Mutating a helical minibinder against a NifX family protein

The chemical problem at this site is that greasy and charged side chains lie close together. A helix and the chain end beyond it mix aromatic and aliphatic residues with lysines, and a neighboring strand carries glutamates, so a binder must bury carbon while accommodating charge. The target is a predicted Fe-Mo cluster-binding protein of the NifX family from Eubacteriales, possibly one domain of it. All structures and outcomes here are computed, not measured, and real binding may differ.

Target sequence: MDKTLVAVASSDGIVVNNHFGKASKFYIYSIDDDDVSFKEIRNLTPVCEAGNHDEEKLESNLKALSDCEYLLVSKIGFGAQSKAEAFGIEAFEIPGIIEDSIEQMIKYIKIKELFK

Starting binder, 84 residues: MSIRERLQRAIDIILAVWKRSQRYAKTPEGRREMNRLLNEAHDLLMAAKAGEAPVSLRKLRRLKRRMRRALRRLKREAAEAAAQ

Folding the sequences together gives this model.
């Protein structure tokens, strides 16, 4: 697995604890095989709103994360997850300590890439 | 269907089941069970890739069945929690 970026929805930089639609802070990590390193924090306006224009906010936030191949959150709705796939982003619902959640995601990815 | 195609299908199902289970898991214990099963699949497949053991379709299909059973349990538990 070559260099790739994962965006992590976290309020504190310690745990994966935000629903995608309510998240404003995304910690960006670079993954190079088993090497994981923090890159930056991106601050976005939360998607969750009472209006029909949530889809425009959703698209804007996904564009801002579109250099990330993976998205790590505690929850994401089916619609938002489907839209993320259109932007080339695969979302994972893996709450827990960020480092542990990334390790679990890497095992999934290694299995998926085994026979490519 | 070839052996390689059977392996790929079992892998795809294992990955899909694991990913879907994360939506239904309501407790850390249920999540840890599904993660443990994925880790078993990972270790089995990585050992085979490294040439340390032959690939066992039988073991992989048994693991797939265990994961499907666990997913059904998680779905039932989630439905029961929603009804309370």
């Amino acid at each position: 697995m070559d260099k790739t970026l994962v965006a992590v929805a976290s309020s504190d930089g310690i745990v994966v604890n935000n629903h995608f639609g309510k998240a404003s802070k995304f910690y960006i990590y670079s993954i190079d095989d088993d090497d994981v390193s923090f890159k930056e924090i991106r601050n976005l306006t939360p998607v969750c709103e009472a209006g029909n224009h949530d889809e425009e906010k959703l698209e804007s936030n996904l564009k801002a994360l579109s250099d990330c191949e993976y998205l790590l959150v505690s929850k994401i709705g089916f619609g938002a997850q489907s839209k993320a796939e259109a932007f080339g982003i695969e979302a994972f619902e893996i709450p827990g300590i960020i480092e542990d959640s990334i390790e679990q995601m890497i095992k999934y990815i290694k299995i998926k890439e085994l026979f490519k | 269907m070839s052996i390689r195609e059977r392996l790929q299908r079992a892998i795809d199902i294992i990955l899909a089941v694991w990913k879907r289970s994360q939506r239904y898991a309501k407790t850390p214990e249920g999540r840890r069970e599904m993660n443990r099963l994925l880790n078993e699949a990972h270790d089995l497949l990585m050992a085979a890739k490294a040439g340390e053991a032959p690939v066992s379709l039988r073991k992989l299909r048994r693991l797939k069945r265990r994961m499907r059973r666990a997913l059904r349990r998680l779905k039932r538990e989630a439905a029961e929690a929603a009804a309370q």

The binder meets the target mainly through two helices. Each round mutates the current lead, initially the starting binder, and is compared with it. Mutations always refer to the binder.

Round 1 is Q8N+A41L. Gln8, in the first helix, grazes target Phe115, and Ala41, in the second, grazes target Ile111. The predicted consequence is that binding worsens. Asn8 hydrogen-bonds to the Phe115 backbone and Leu41 rests against Ile111, but binder Trp18, Leu38 and Asn39 lose contacts with target Ile94, Tyr108 and Gln104, respectively. The local gains may come at the cost of shifting the helices.

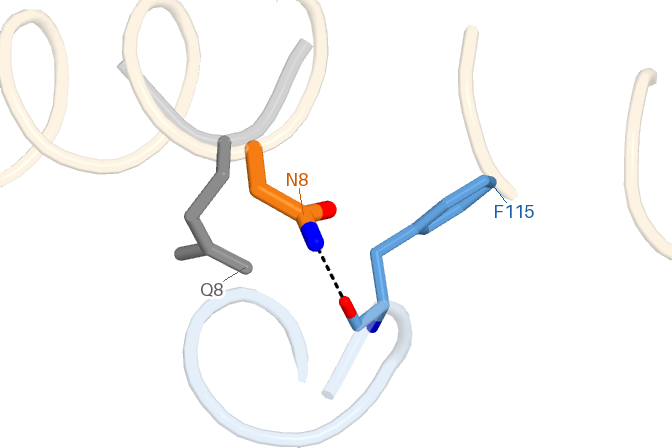
Q8N beside target Phe115, with the old side chain in gray, the new one in orange and target residues in blue. These views use one predicted model apiece and draw its polar contacts as dashes; the description keeps to bonds found in a majority of the models.

Round 2 is K19M+A41V. Lys19, in the first helix, forms a salt bridge with target Glu90, hydrogen-bonds to the Ala91 backbone and lies against Phe92 and Tyr108; Ala41 skims target Ile111. Predicted affinity turns out lower. Val41 meets Ile111, and Met19 keeps the aromatic contacts but neither polar bond. Losing that charged tip is a plausible cause, although position 41 has also grown in both rounds so far.

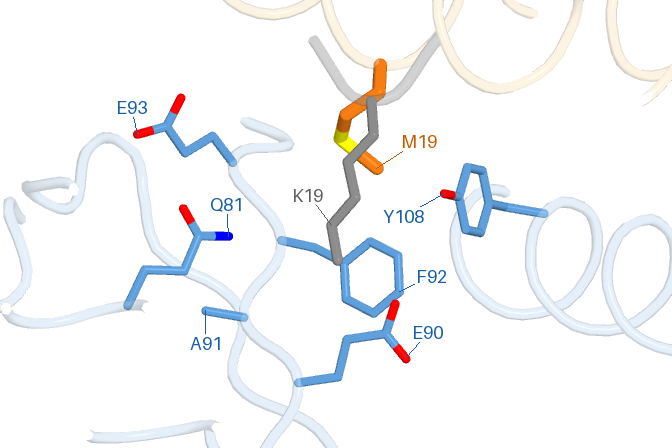
K19M near target Glu90, Ala91, Phe92 and Tyr108.

Round 3 is W18Y+K19R. Trp18, in the first helix, spans target Phe92, Ile94, Gln104 and Tyr108, while Lys19 pairs with target Glu90. If we introduce both, we expect roughly steady binding, and the lead stays. Arg19 reproduces the lysine's interactions, suggesting that either long cation can serve. Tyr18 retains only Tyr108, and the contacts do not explain why that loss costs so little.

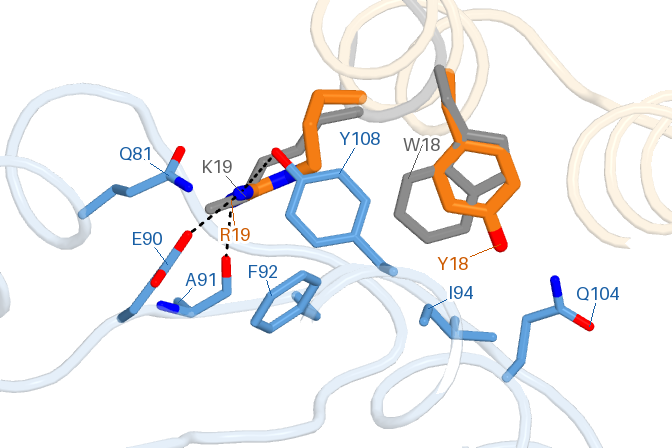
W18Y+K19R among target Glu90, Phe92, Ile94, Gln104 and Tyr108.

Round 4 is K19G+L38R. Lys19 holds the bridge to target Glu90, and Leu38, in the second helix, sits against target Tyr108 and Ile111. The computed effect is strongly unfavorable for binding. No reliable placement emerges, so new contacts cannot be read. Glycine removes the bridge and tends to loosen a helix, while arginine brings charge to a greasy patch; either could be responsible.

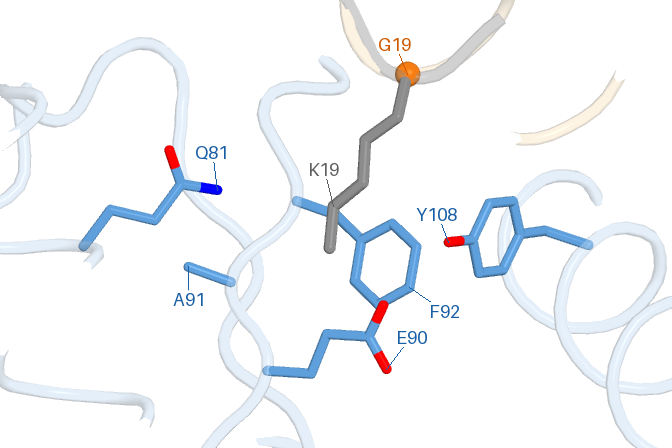
K19G, overlaid on the earlier design's pose, near target Glu90, Ala91, Phe92 and Tyr108.

Round 5 is Q8M+I11W. In the first helix, Gln8 brushes target Phe115 and Ile11 leans on it. As a consequence of the pair, modelled binding worsens sharply. The binder's position is again uncertain. Tryptophan may be too bulky for the space near Phe115, though its effect cannot be separated from the methionine's.

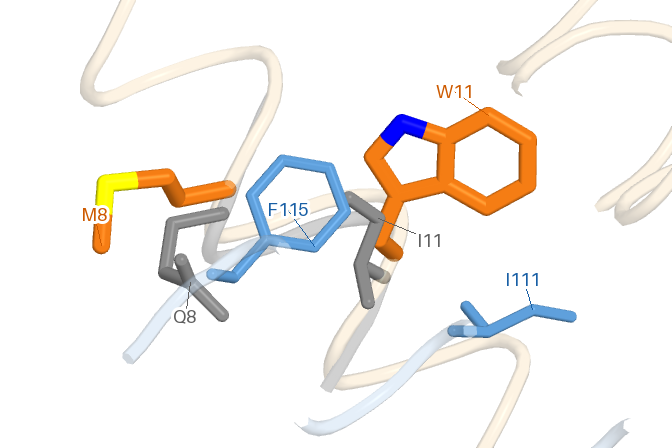
Q8M+I11W beside target Ile111 and Phe115.

Round 6 is L38F+H42F. Leu38 touches target Tyr108 and Ile111, and His42, one turn along, touches target Lys107 and Ile111. Predicted affinity comes out higher, and this becomes the current lead. Both phenylalanines keep the old contacts, with Phe38 adding Lys107 and Phe42 adding Lys110. The two nonpolar rings probably cover Ile111 and the lysines' carbon stems more fully, and they share the credit.

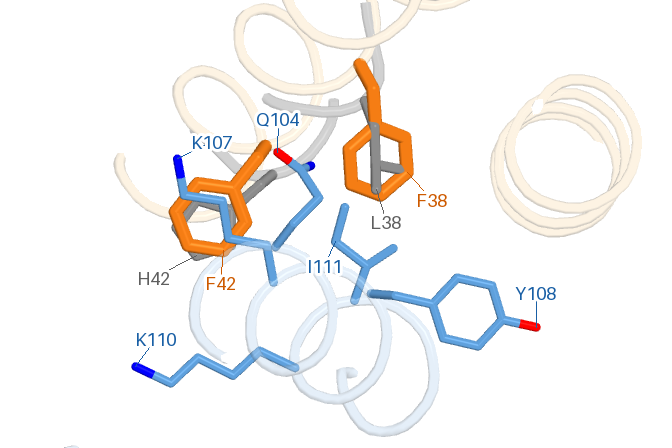
L38F+H42F against target Lys107, Tyr108, Lys110 and Ile111.

Round 7 is Q22D+F38Y. Gln22, in the first helix, lightly touches target Lys75 and Glu93, while Phe38 covers target Lys107, Tyr108 and Ile111. With these introduced, we see much looser binding in the prediction. The complex has no dependable arrangement to inspect. Aspartate could repel Glu93, and the tyrosine hydroxyl could be hard to accommodate against the target helix.

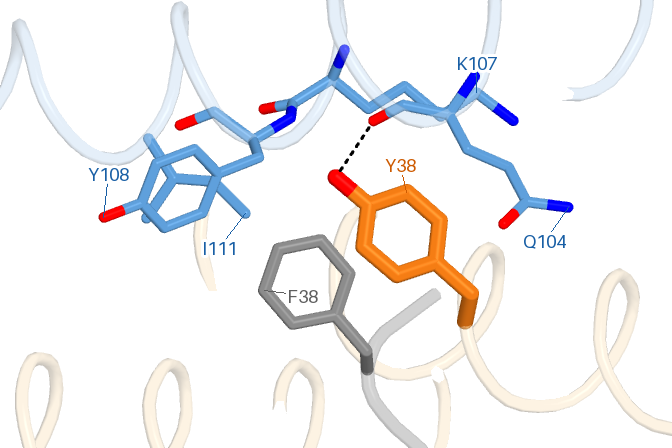
F38Y near target Gln104, Lys107, Tyr108 and Ile111.

Round 8 is F38Y+K49R. Phe38 occupies the same patch, and Lys49, further along the second helix, rests on target Leu114. The expected effect on binding is very unfavorable. Arg49 keeps the Leu114 contact. Tyr38 hydrogen-bonds to the backbone of target Gln104 and Tyr108 but leaves Ile111. Since the other change is conservative, the hydroxyl is the likelier culprit, perhaps drawing the ring off its nonpolar seat.

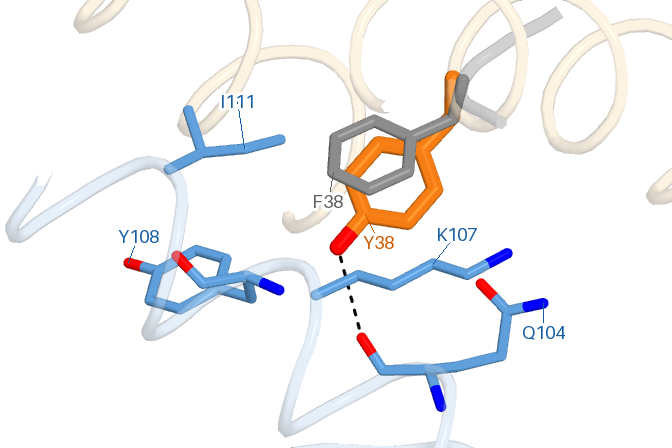
F38Y with target Gln104, Lys107, Tyr108 and Ile111.

Round 9 is L7I+F42E. Leu7, early in the first helix, contacts target Phe115, and Phe42 covers target Lys107, Lys110 and Ile111. Here the prediction is that binding worsens greatly. Ile7 makes no lasting contact. Glu42 still touches Lys107 and Ile111, but loses Lys110 and forms no salt bridge. Nearby lysines do not guarantee that an acid fits, and this spot probably wants nonpolar cover.

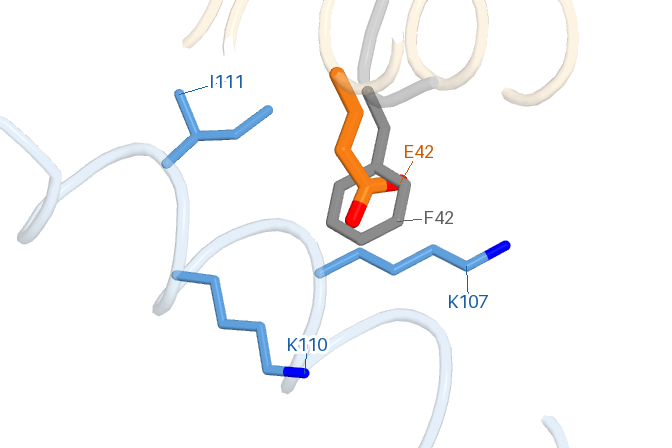
F42E near target Lys107, Lys110 and Ile111.

Round 10 is Q22K+F38Y. Gln22 sits at the fringe of target Lys75 and Glu93, and Phe38 lies on target Lys107, Tyr108 and Ile111. Computed affinity turns out far lower. Lys22 only grazes target Glu93 and Gln104, while Tyr38 again trades Ile111 for backbone hydrogen bonds. Poor results with different partner mutations strengthen the case against the hydroxyl.

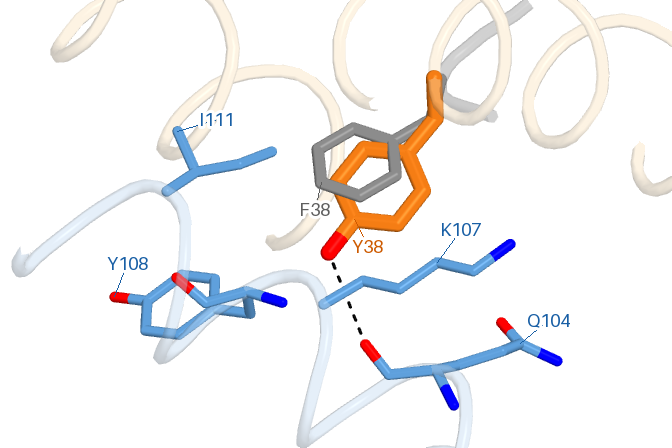
F38Y beside target Gln104, Lys107, Tyr108 and Ile111.

Round 11 is Q8R+I11G. Gln8 is in marginal contact with target Phe115, and Ile11 presses against it. Introducing the pair gives tighter predicted binding, and it joins the current lead. Arg8 now lies against Phe115, Gly11 only skims target Ile111, and binder Asn39 gains a hydrogen bond to target Lys107. Arginine's long chain and flat cationic tip suit an aromatic ring, and glycine may make room, which would fit the poor result with tryptophan. Neither is tested alone.

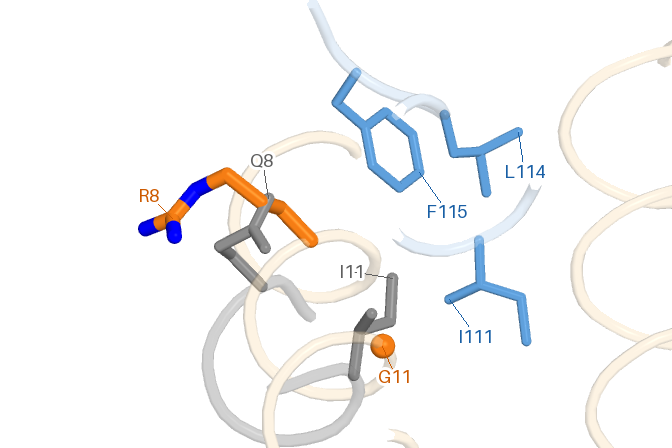
Q8R+I11G near target Ile111, Leu114 and Phe115.

Round 12 is R31E+F38L. Arg31, in the second helix, hydrogen-bonds to the backbone of target Glu93 and touches Pro95; Phe38 covers target Lys107, Tyr108 and Ile111. The modelled effect is unfavorable for binding. Glu31 loses the hydrogen bond and scarcely reaches Pro95, and Leu38 gives up Lys107. Both the smaller side chain at 38 and an acid near Glu93 could contribute.

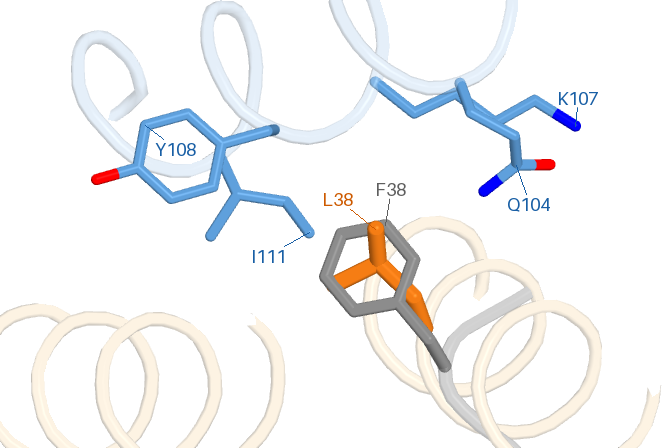
F38L near target Lys107, Tyr108 and Ile111.

Round 13 is N39L+F42Q. Asn39, in the second helix, hydrogen-bonds to target Gln104 and Lys107, and Phe42 lies over target Lys107, Lys110 and Ile111. The predicted consequence is much weaker binding. The binder cannot be placed with confidence. The pair puts a greasy group where polar bonds were and a polar group where a ring was, so both may be mismatched.

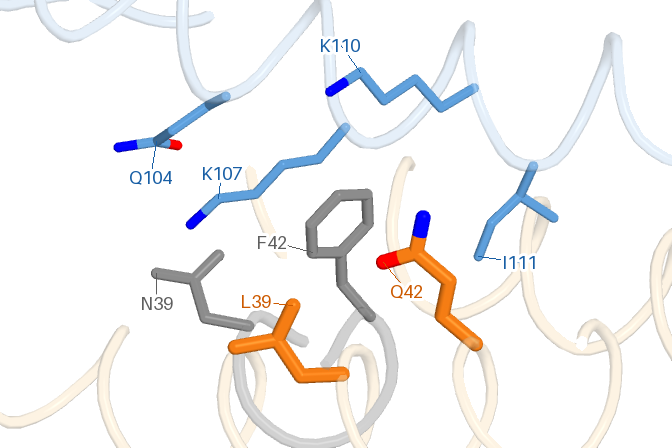
N39L+F42Q near target Gln104, Lys107, Lys110 and Ile111.

Round 14 is L15T+N39D. Leu15, in the first helix, touches target Tyr108, Ile111 and Lys112, and Asn39 bonds to target Gln104 and Lys107. Expected affinity turns out higher, and both mutations enter the current lead. The smaller Thr15 keeps the same neighbors, Asp39 forms a salt bridge with Lys107, and binder Lys49 gains target Phe115. The new charge pair is an appealing explanation, though threonine may also help.

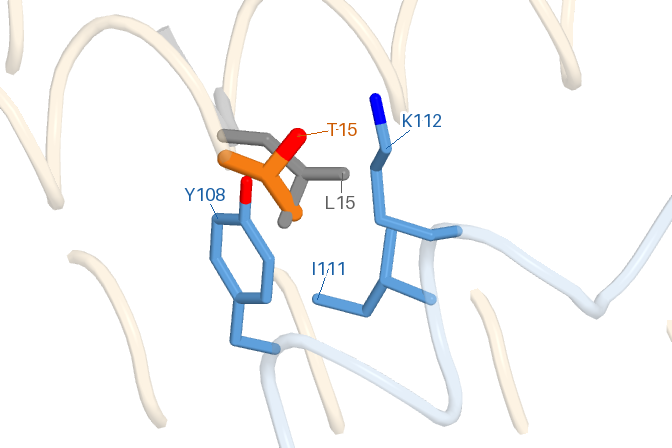
L15T against target Tyr108, Ile111 and Lys112.

Round 15 is F38Y+F42I. Both phenylalanines cover target Lys107 and Ile111, with Phe38 also on Tyr108 and Phe42 on Lys110. If we make these changes, the model gives far looser binding. Tyr38 only brushes its neighbors, Ile42 misses Lys110, and binder Arg4 loses a hydrogen bond to the backbone of target Lys116. Tyrosine again appears to seat poorly, and being nonpolar may not be enough at 42 without the ring's reach.

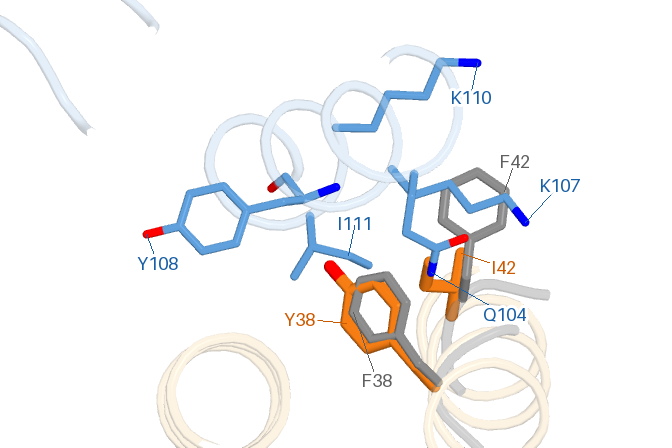
F38Y+F42I among target Gln104, Lys107, Tyr108, Lys110 and Ile111.

Round 16 is L7M+L45A. Leu7 touches target Phe115, and Leu45, in the second helix, touches target Ile111. The predicted effect on binding is unfavorable. Met7 keeps Phe115, but Ala45 leaves Ile111 and only grazes target Leu114. Binder Arg4 loses its hydrogen bonds to the backbone of target Phe115 and Lys116, and binder Lys49 loses Phe115. A gap left by alanine may loosen this end of the interface, although methionine could contribute.

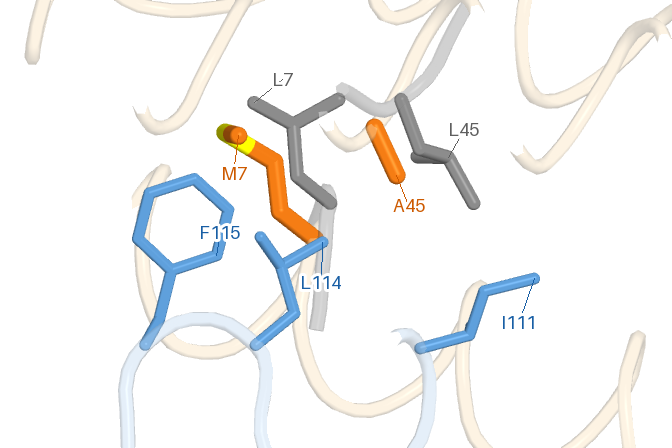
L7M+L45A near target Ile111, Leu114 and Phe115.

The best design is the lead from round 14, carrying Q8R+I11G+L15T+L38F+N39D+H42F. It is predicted to bind far better than the start, with a confidently modelled interface.

Final binder: MSIRERLRRAGDIITAVWKRSQRYAKTPEGRREMNRLFDEAFDLLMAAKAGEAPVSLRKLRRLKRRMRRALRRLKREAAEAAAQ

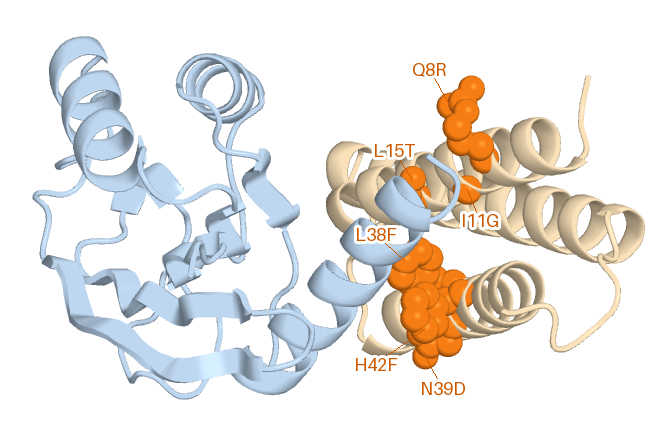
The final complex, with the target in pale blue, the binder in pale orange and side chains that differ from the start as orange spheres.

With every mutation tested in a pair, preferences at single positions remain inferences. The predictions favor nonpolar cover over target Ile111, Tyr108 and the stems of Lys107 and Lys110, supplied by binder Phe38 and Phe42 and supported by Leu45. Around target Phe115 they favor Leu7 and Arg8 with a small residue at 11, while Arg4 bonds to the target's terminal backbone. Threonine is large enough at 15.

They also favor charges with direct partners: binder Asp39 for target Lys107, and lysine or arginine at 19 for target Glu90. Binder Trp18 covers target Phe92, Ile94 and Tyr108, though tyrosine is tolerated alongside Arg19. Binder Arg23, never varied, bridges to target Glu93 and hydrogen-bonds to Gln81.

The predictions argue most consistently against tyrosine at binder position 38, despite the hydrogen bonds it can add. They also discourage arginine at 38, polar or smaller replacements at 42, loss of the cation at 19, extra bulk at 11 or 41, and trimming Leu45 to alanine.